# Substitutions in a minibinder against an NYN domain-containing protein

The target is an NYN domain-containing protein from Actinomycetota.

Target sequence: MASVLVDGENVRRSLWPNIGRDELEQRAGAWGRDRGHDVVVVWEGAETADDVIARRVTELPPPLWVVTSDRELRERVADGVERIVGGGSFARELP

Starting binder: SDLDILEYLFEILVEAKRNGSYDYDLINEILRQFARVFTPEDQRELQEIFFASDDITEEELWQRIIEFLRRFLRRRRAQ

The predicted pose of the binder on its target:
Amino acid sequence: MASVLVDGENVRRSLWPNIGRDELEQRAGAWGRDRGHDVVVVWEGAETADDVIARRVTELPPPLWVVTSDRELRERVADGVERIVGGGSFARELP
Amino acid sequence: SDLDILEYLFEILVEAKRNGSYDYDLINEILRQFARVFTPEDQRELQEIFFASDDITEEELWQRIIEFLRRFLRRRRAQ
Repeated sequence: MASVLVDGENVRRSLWPNIGRDELEQRAGAWGRDRGHDVVVVWEGAETADDVIARRVTELPPPLWVVTSDRELRERVADGVERIVGGGSFARELP
Repeated sequence: SDLDILEYLFEILVEAKRNGSYDYDLINEILRQFARVFTPEDQRELQEIFFASDDITEEELWQRIIEFLRRFLRRRRAQ
């Protein structure tokens, strides 16, 4: 059981055909339910998704996973998370 | 012809990448037009390019998409 923070646009950009935000959230949620994980997809807003994820990894109880291919974000969160999964690797697993 | 239209769209994509200022909506719209004539094999090949995005830069991703479309167009012209 992990809390999984997903960089939404990073994963969307790893999918062909491209899908909308709602569809990605639905499929990522199904992925999490199948595996017993709590999944939160993070989108850009008043803050960047990177900044939100970096903050949330300090606030949430472990174990934590982050889904992103962004090297800078991976480095920012490495000490605080159990696992980092690439956006393309995650996209490949979505139902 | 449809092929002439697709070649025109391809050139738009190449120019956008050369300038470094194209957006993701543009490439998805162009790819959607190409997808109307993709075989299932073409579809799978493109999907694998997108899945590989973990290991490459955005610039490399766009380059691979362009090379894929160039091969597609070359093949269609030969038929």

Nothing here was measured: all structures and effects on binding are a model's predictions.

## Leu31Thr+Gln33Thr

Leu31Thr+Gln33Thr outperforms the starting binder in silico and becomes the reference. In binder helix 2, Leu31 rests against target Trp16, and threonine keeps that contact while adding a hydrogen bond. Elsewhere, binder Phe38 reaches Trp16, Gln43 loses its hydrogen bond to it, and Arg32 gains one to target Asn18. Position 33 makes no lasting contact in either form, so Thr31 is the likelier contributor, though it is not tested alone.

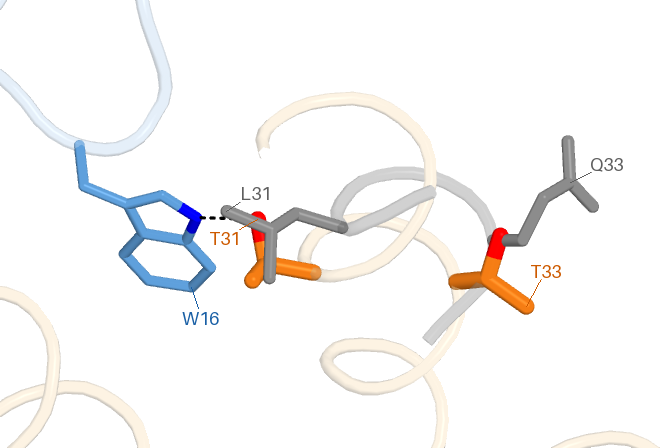
Leu31Thr+Gln33Thr with target Trp16, showing old side chains in gray, new ones in orange and the target in blue. Throughout, dashed lines are the polar contacts of just the one model drawn; only those that persist from model to model count as bonds in the text.

## Tyr24Phe+Arg32Tyr+Glu48Phe

Predicted affinity is far lower for Tyr24Phe+Arg32Tyr+Glu48Phe than for the reference. Phe24 still lies against target Arg13, and Tyr32 meets target Trp16, Pro17 and the Asn18 backbone. In helix 3, however, Phe48 gives up glutamate's salt bridge to target Arg92. That loss may outweigh the new contacts, which include a salt bridge from binder Glu58 to Arg13.

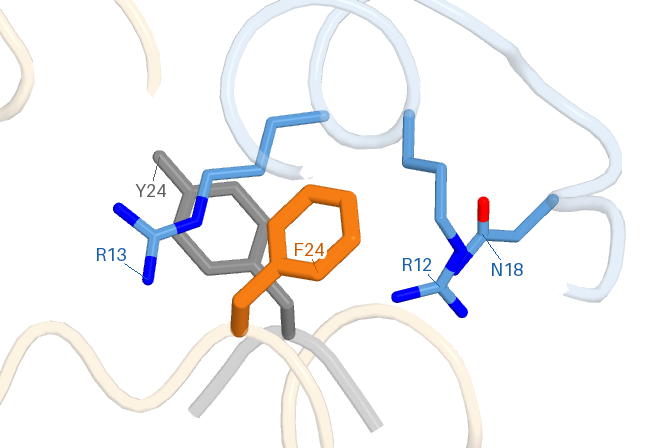
Tyr24Phe beside target Arg12, Arg13 and Asn18.

## Leu46Phe+Phe50Met

Leu46Phe+Phe50Met comes out far behind in the prediction. Both original residues sit in helix 3 against target Trp16, and the mutant cannot be placed reliably. Moving the aromatic bulk from position 50 to 46 plausibly spoils the fit around the indole ring, even though both remain hydrophobic.

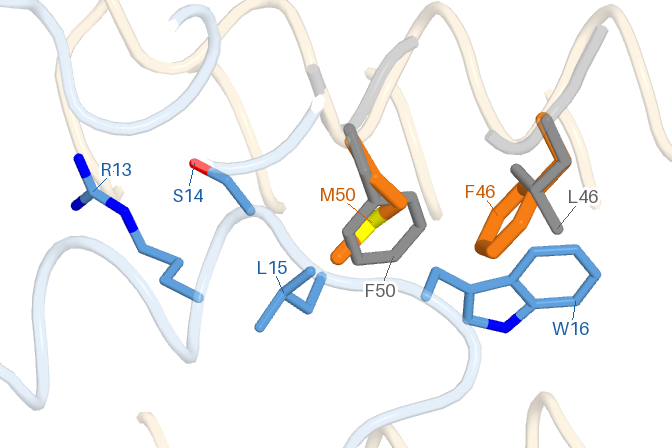
Leu46Phe+Phe50Met with target Arg13, Ser14, Leu15 and Trp16.

## Tyr24Lys+Leu46Ala

Tyr24Lys+Leu46Ala is predicted to weaken binding greatly. No dependable complex emerges, so the reasons are inferred. Lysine brings a positive charge to where the tyrosine of helix 2 met target Arg13, and alanine removes most of a side chain that covered target Trp16.

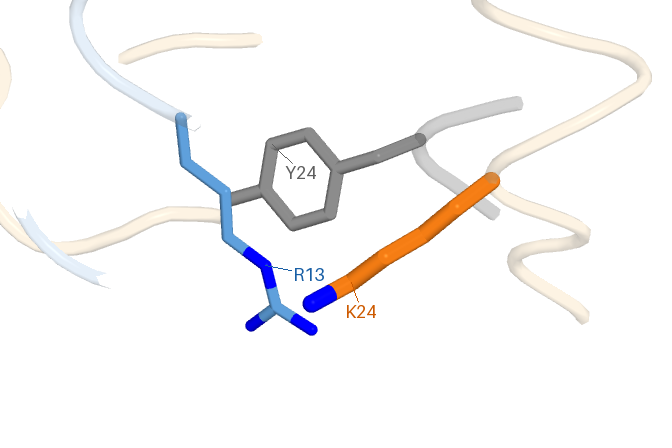
Tyr24Lys, laid onto the reference pose, near target Arg13.

## Leu46Ile+Gln47Ile+Asp54Leu

The Leu46Ile+Gln47Ile+Asp54Leu mutant underperforms by a wide margin in silico, and its position on the target is uncertain. In the reference, the binder's loop residue Asp54 hydrogen-bonds to target Ser69 and the backbone of Gly87, Gly88 and Ser89, a site well suited to a carboxylate. Leucine's side chain cannot make these bonds. The isoleucines also remove Gln47's amide, a likely partner for the target Trp16 backbone, and reshape position 46 beside that residue.

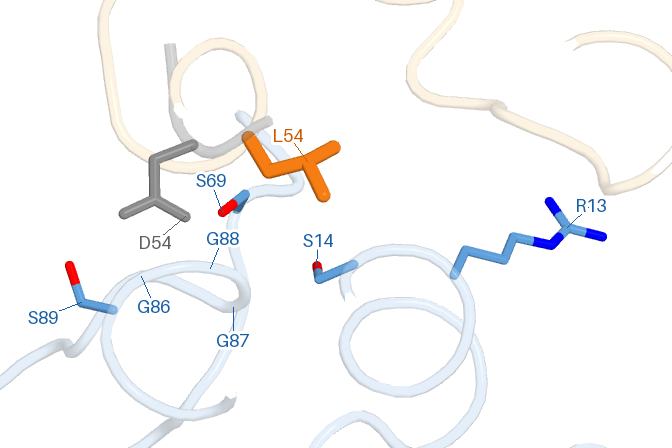
Asp54Leu with target Ser69 and Gly86 through Ser89.

## Phe50Leu+Phe51Gln+Asp54Met

Phe50Leu+Phe51Gln+Asp54Met is predicted to be strongly deleterious, and no binding mode is resolved. The binder loses the Phe50 ring beside target Trp16, the Phe51 ring against target Ala91 and Arg92, and the Asp54 carboxylate. Any of these losses could contribute.

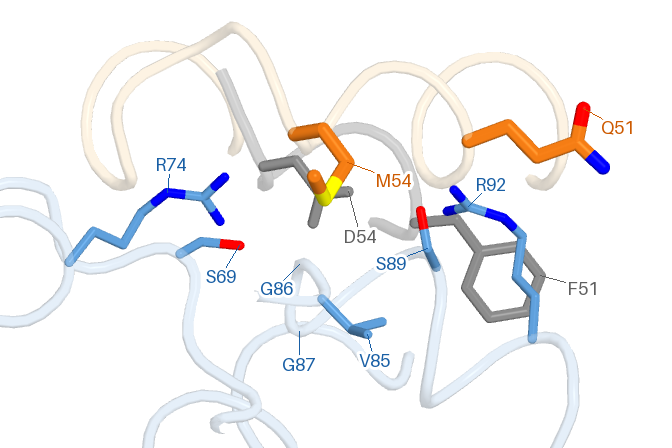
Phe51Gln+Asp54Met near target Ser69, Gly86, Gly87, Ser89 and Arg92.

## Tyr24Asp+Arg32Thr

With Tyr24Asp+Arg32Thr, predicted affinity is much lower, and the new contacts cannot be assigned. Aspartate complements the charge of target Arg13 but lacks tyrosine's broad packing surface. Threonine may be too short to reproduce Arg32's hydrogen bond to target Asn18.

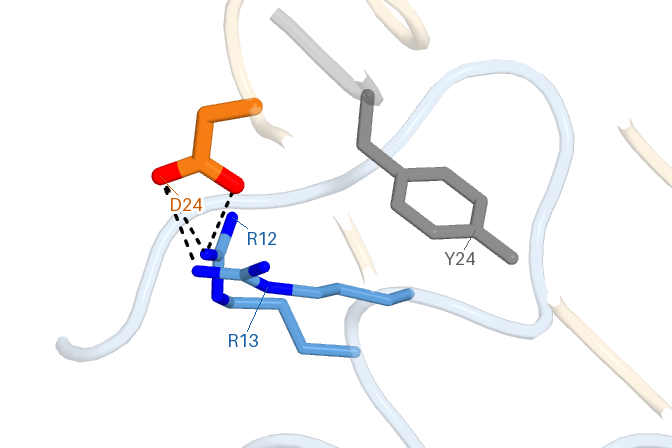
Tyr24Asp beside target Arg12 and Arg13.

## Tyr24Asn+Phe38Val

Tyr24Asn+Phe38Val falls far behind the reference in the prediction, without a trustworthy docked structure. It removes one ring from target Arg13 and another, in the loop after binder helix 2, from target Trp16. The smaller replacements probably cover these residues poorly.

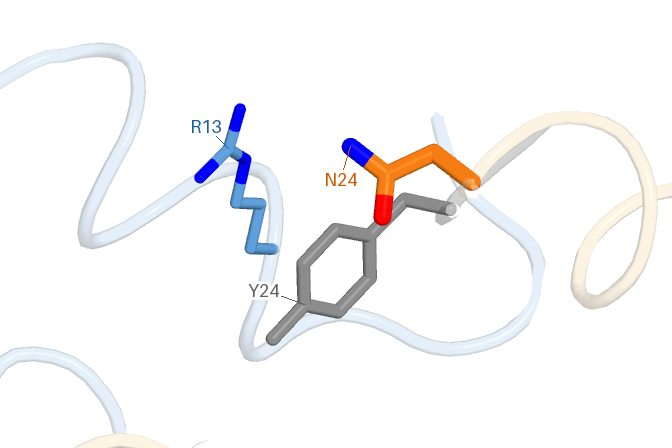
Tyr24Asn, superimposed on the reference pose, with target Arg13.

## Asn28Gly+Phe50His+Phe51Leu

Asn28Gly+Phe50His+Phe51Leu underperforms severely in silico and finds no well-defined placement. Asn28 had packed against target Asn18 and bonded to its backbone, whereas glycine has no side chain and may loosen helix 2. Histidine offers target Trp16 a smaller, more polar ring, and leucine alters the surface facing target Ala91 and Arg92.

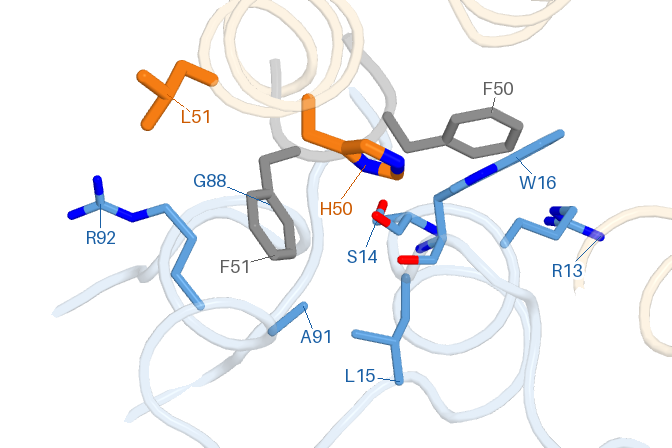
Phe50His+Phe51Leu near target Ser14, Trp16, Ala91 and Arg92.

## Thr31Leu+Arg32Asn+Phe51Leu

Binding is predicted to weaken sharply with Thr31Leu+Arg32Asn+Phe51Leu. The modelled complex is too uncertain to read. Leucine at 31 lacks the hydroxyl for bonding to target Trp16, and Asn32 may fall short of target Asn18. The part played by Leu51 cannot be separated.

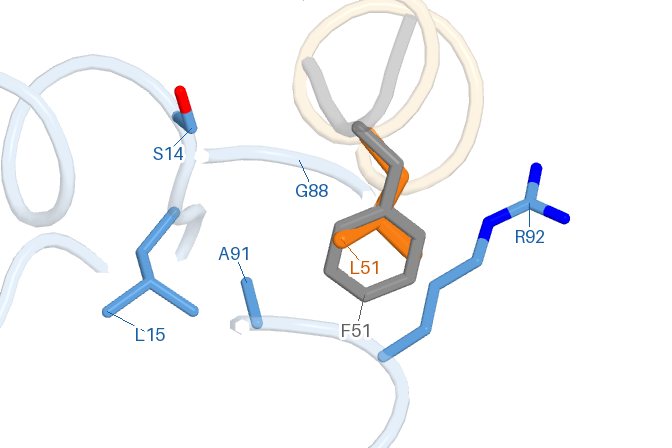
Phe51Leu with target Ser14, Leu15, Ala91 and Arg92.

## Ile5Glu+Thr31Leu+Phe51Leu

Ile5Glu+Thr31Leu+Phe51Leu has a far lower predicted affinity. Leu51 preserves the packing against target Ala91 and Arg92. Leu31 still touches target Trp16 but loses the hydrogen bond, while binder Gln43 regains one. Binder Ala35 and Phe38 leave Trp16, and Arg32 loses its bond to target Asn18. Position 5 stays off the interface, although a charge there might disturb the packing of helix 1.

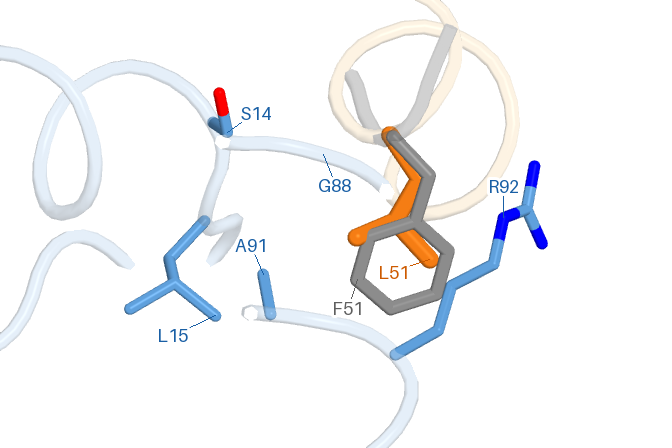
Phe51Leu facing target Gly88, Ala91 and Arg92.

## Arg32Tyr+Phe50Leu+Phe51Leu

The prediction puts Arg32Tyr+Phe50Leu+Phe51Leu far behind and leaves its orientation unsettled. Tyr32 and Leu51 each made target contacts in earlier mutants. Suspicion therefore falls on losing the Phe50 ring beside target Trp16, though the combination could also be responsible.

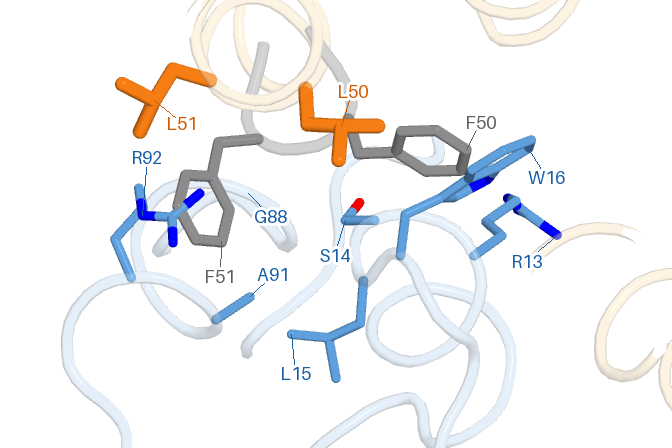
Phe50Leu+Phe51Leu with target Leu15, Trp16, Ala91 and Arg92.

## Asn28Asp+Glu58Gln

Asn28Asp+Glu58Gln is predicted to be highly deleterious. Asp28 trades asparagine's contacts with target Asn18 for a salt bridge to target Arg12, and Gln58 in helix 4 only grazes target Arg13. Binder Thr31 gains target Pro17, but Arg32 loses its bond to Asn18 and Ala35 leaves target Trp16. The new charge pair may draw helix 2 out of a better arrangement.

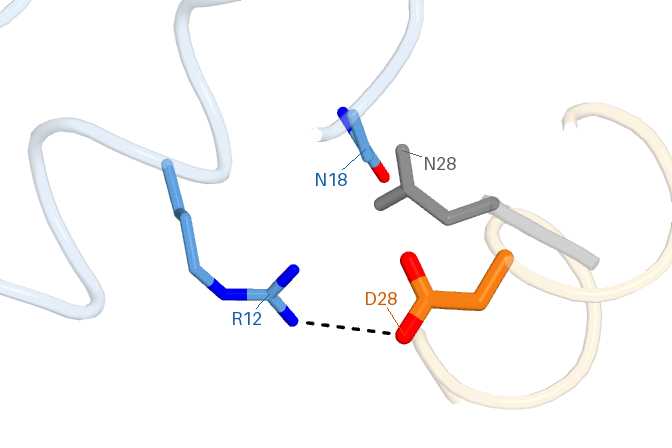
Asn28Asp with target Arg12 and Asn18, the reference binder laid onto the mutant's pose.

## Tyr24Asp+Ala35Lys+Ser53Asp

In silico, Tyr24Asp+Ala35Lys+Ser53Asp underperforms heavily and yields no credible complex. Besides removing the ring at target Arg13, it puts a long, charged lysine where alanine fitted against target Trp16. It also replaces the loop serine that hydrogen-bonded to target Ser14. Crowding and lost contacts are both plausible causes.

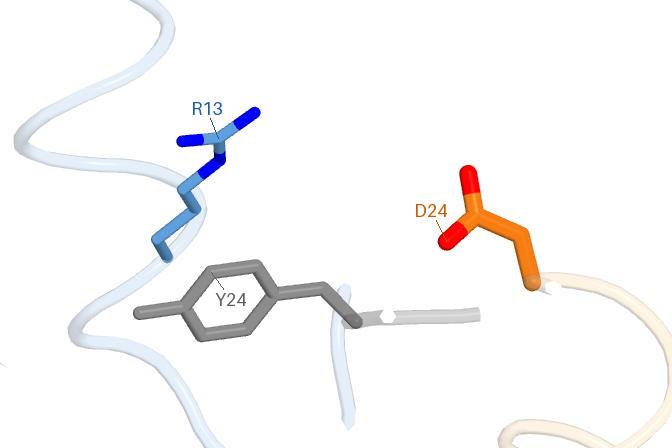
Tyr24Asp, overlaid on the reference pose, beside target Arg13.

## Gln43Ala+Phe51Leu+Ala52Asn

Gln43Ala+Phe51Leu+Ala52Asn comes out ahead in the prediction and becomes the reference. In the loop after helix 3, Asn52 hydrogen-bonds to target Arg92, where alanine made no lasting contact. Ala43 keeps the contact with target Trp16, and Leu51 those with target Ala91 and Arg92, although binder Gln47 stops packing against Trp16. The added bond may explain the gain. Phe51Leu is tolerated here, which suggests that its companion substitutions drove the earlier losses.

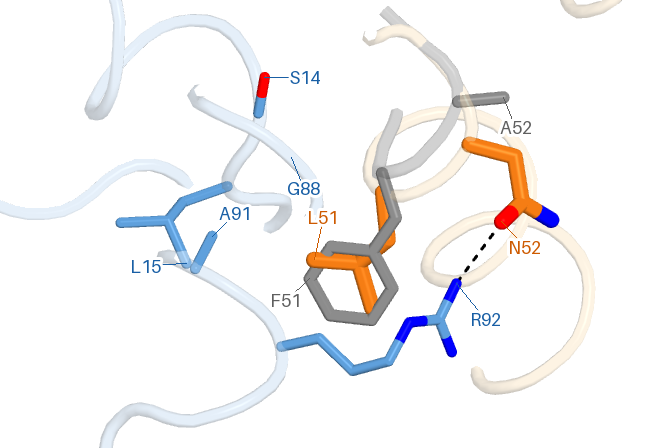
Phe51Leu+Ala52Asn near target Ser14, Gly88, Ala91 and Arg92.

## Glu48Asp+Phe50Gly+Leu51Phe

Against the new reference, Glu48Asp+Phe50Gly+Leu51Phe has a much lower predicted affinity and no reliable geometry. Glycine removes the ring that met target Ser14 and Trp16 and may destabilize helix 3. Aspartate keeps the charge at 48 but has less reach toward target Arg92. Restoring Phe51 does not compensate.

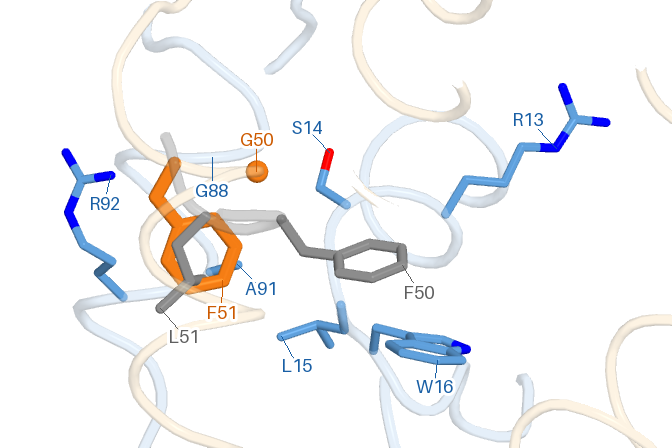
Phe50Gly+Leu51Phe with target Ser14, Trp16, Ala91 and Arg92.

## Tyr24Glu+Asn28Thr

Tyr24Glu+Asn28Thr is predicted to weaken binding severely, leaving the interface undefined. As with aspartate, an acid at 24 seems a poor replacement for a ring against target Arg13. Threonine's short, branched side chain may also miss Asn28's bond to the target Asn18 backbone.

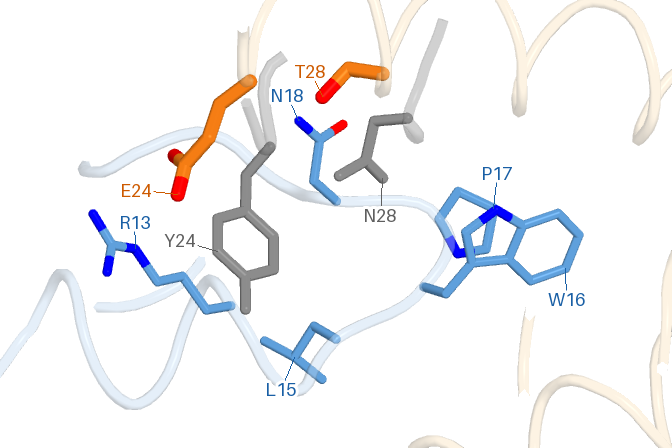
Tyr24Glu+Asn28Thr, placed on the reference pose, with target Arg13, Pro17 and Asn18.

## Thr31Val+Arg32Asn+Leu46Ile

Thr31Val+Arg32Asn+Leu46Ile underperforms in silico. Val31 and Ile46 both stay against target Trp16, and Asn32 hydrogen-bonds to it, whereas Arg32 only brushes the target in this reference. Valine has threonine's shape but loses its hydrogen bond to Trp16. This points to a role for the hydroxyl, although the other substitutions may share the cost.

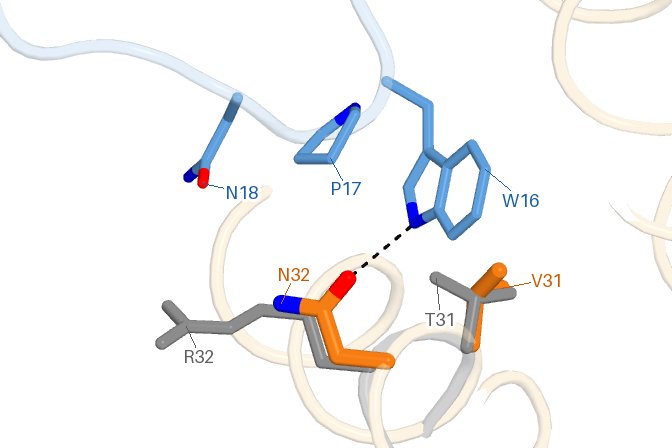
Thr31Val+Arg32Asn beside target Trp16, Pro17 and Asn18.

## Glu41Ala+Asp55Gly+Leu61His

Glu41Ala+Asp55Gly+Leu61His is predicted to be beneficial and is carried forward. None of the replaced residues contacts the target steadily, and afterwards only His61 in helix 4 skims target Arg13, so their own contacts do not explain the gain. However, binder Leu51 adds a backbone-to-backbone hydrogen bond with target Ser14, and Ser53 bonds to the target Gly88 backbone. A flexible glycine at 55 may let the loop settle more closely.

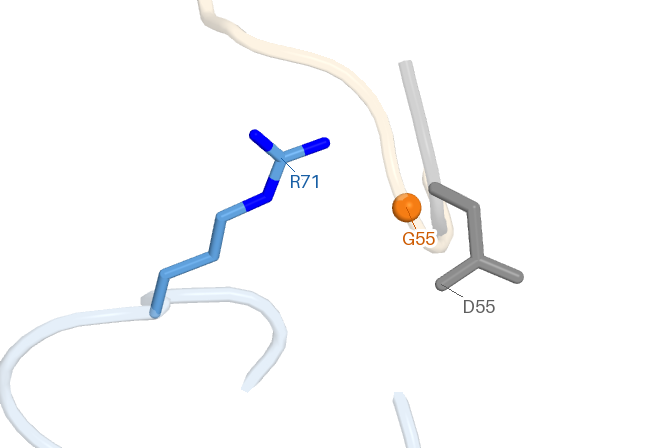
Asp55Gly near target Arg71.

## The resulting binder and the target's preferences

The best design carries Leu31Thr+Gln33Thr+Glu41Ala+Gln43Ala+Phe51Leu+Ala52Asn+Asp55Gly+Leu61His. It far outperforms the starting binder in silico, and its interface is modelled with confidence.

Final binder: SDLDILEYLFEILVEAKRNGSYDYDLINEITRTFARVFTPADARELQEIFLNSDGITEEEHWQRIIEFLRRFLRRRRAQ

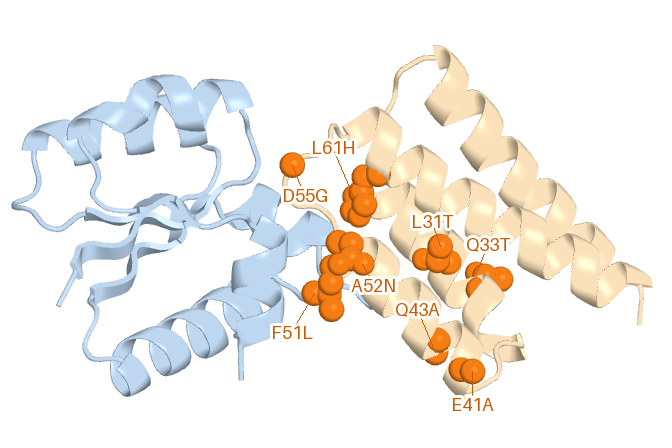
The final complex, with the target in pale blue, the binder in pale orange and side chains that differ from the start as orange spheres.

The predictions favor a close-fitting enclosure for target Trp16. Binder Phe38, Leu46 and Phe50 supply hydrophobic bulk, Ala35 and Ala43 fit alongside, Thr31 adds a hydrogen-bonding hydroxyl, and Gln47 holds the tryptophan's backbone. Nearby, they favor Tyr24 and acidic Glu58 at target Arg13, and the neutral amide of Asn28 at target Asn18.

The other patch is largely polar. The models prefer the Asp54 carboxylate at target Ser69 and Gly87 through Ser89, the Ser53 hydroxyl at target Ser14, and Glu48 and Asn52 at target Arg92. Either leucine or phenylalanine at 51 can cover target Ala91 and Arg92.

Because every mutant combines substitutions, these preferences are inferences. The predictions argue against replacing binder Tyr24, Asn28 or Phe50, making position 54 hydrophobic, resizing Leu46, putting a bulky charged residue at 35, or giving up the Thr31 hydroxyl or the Glu48 salt bridge.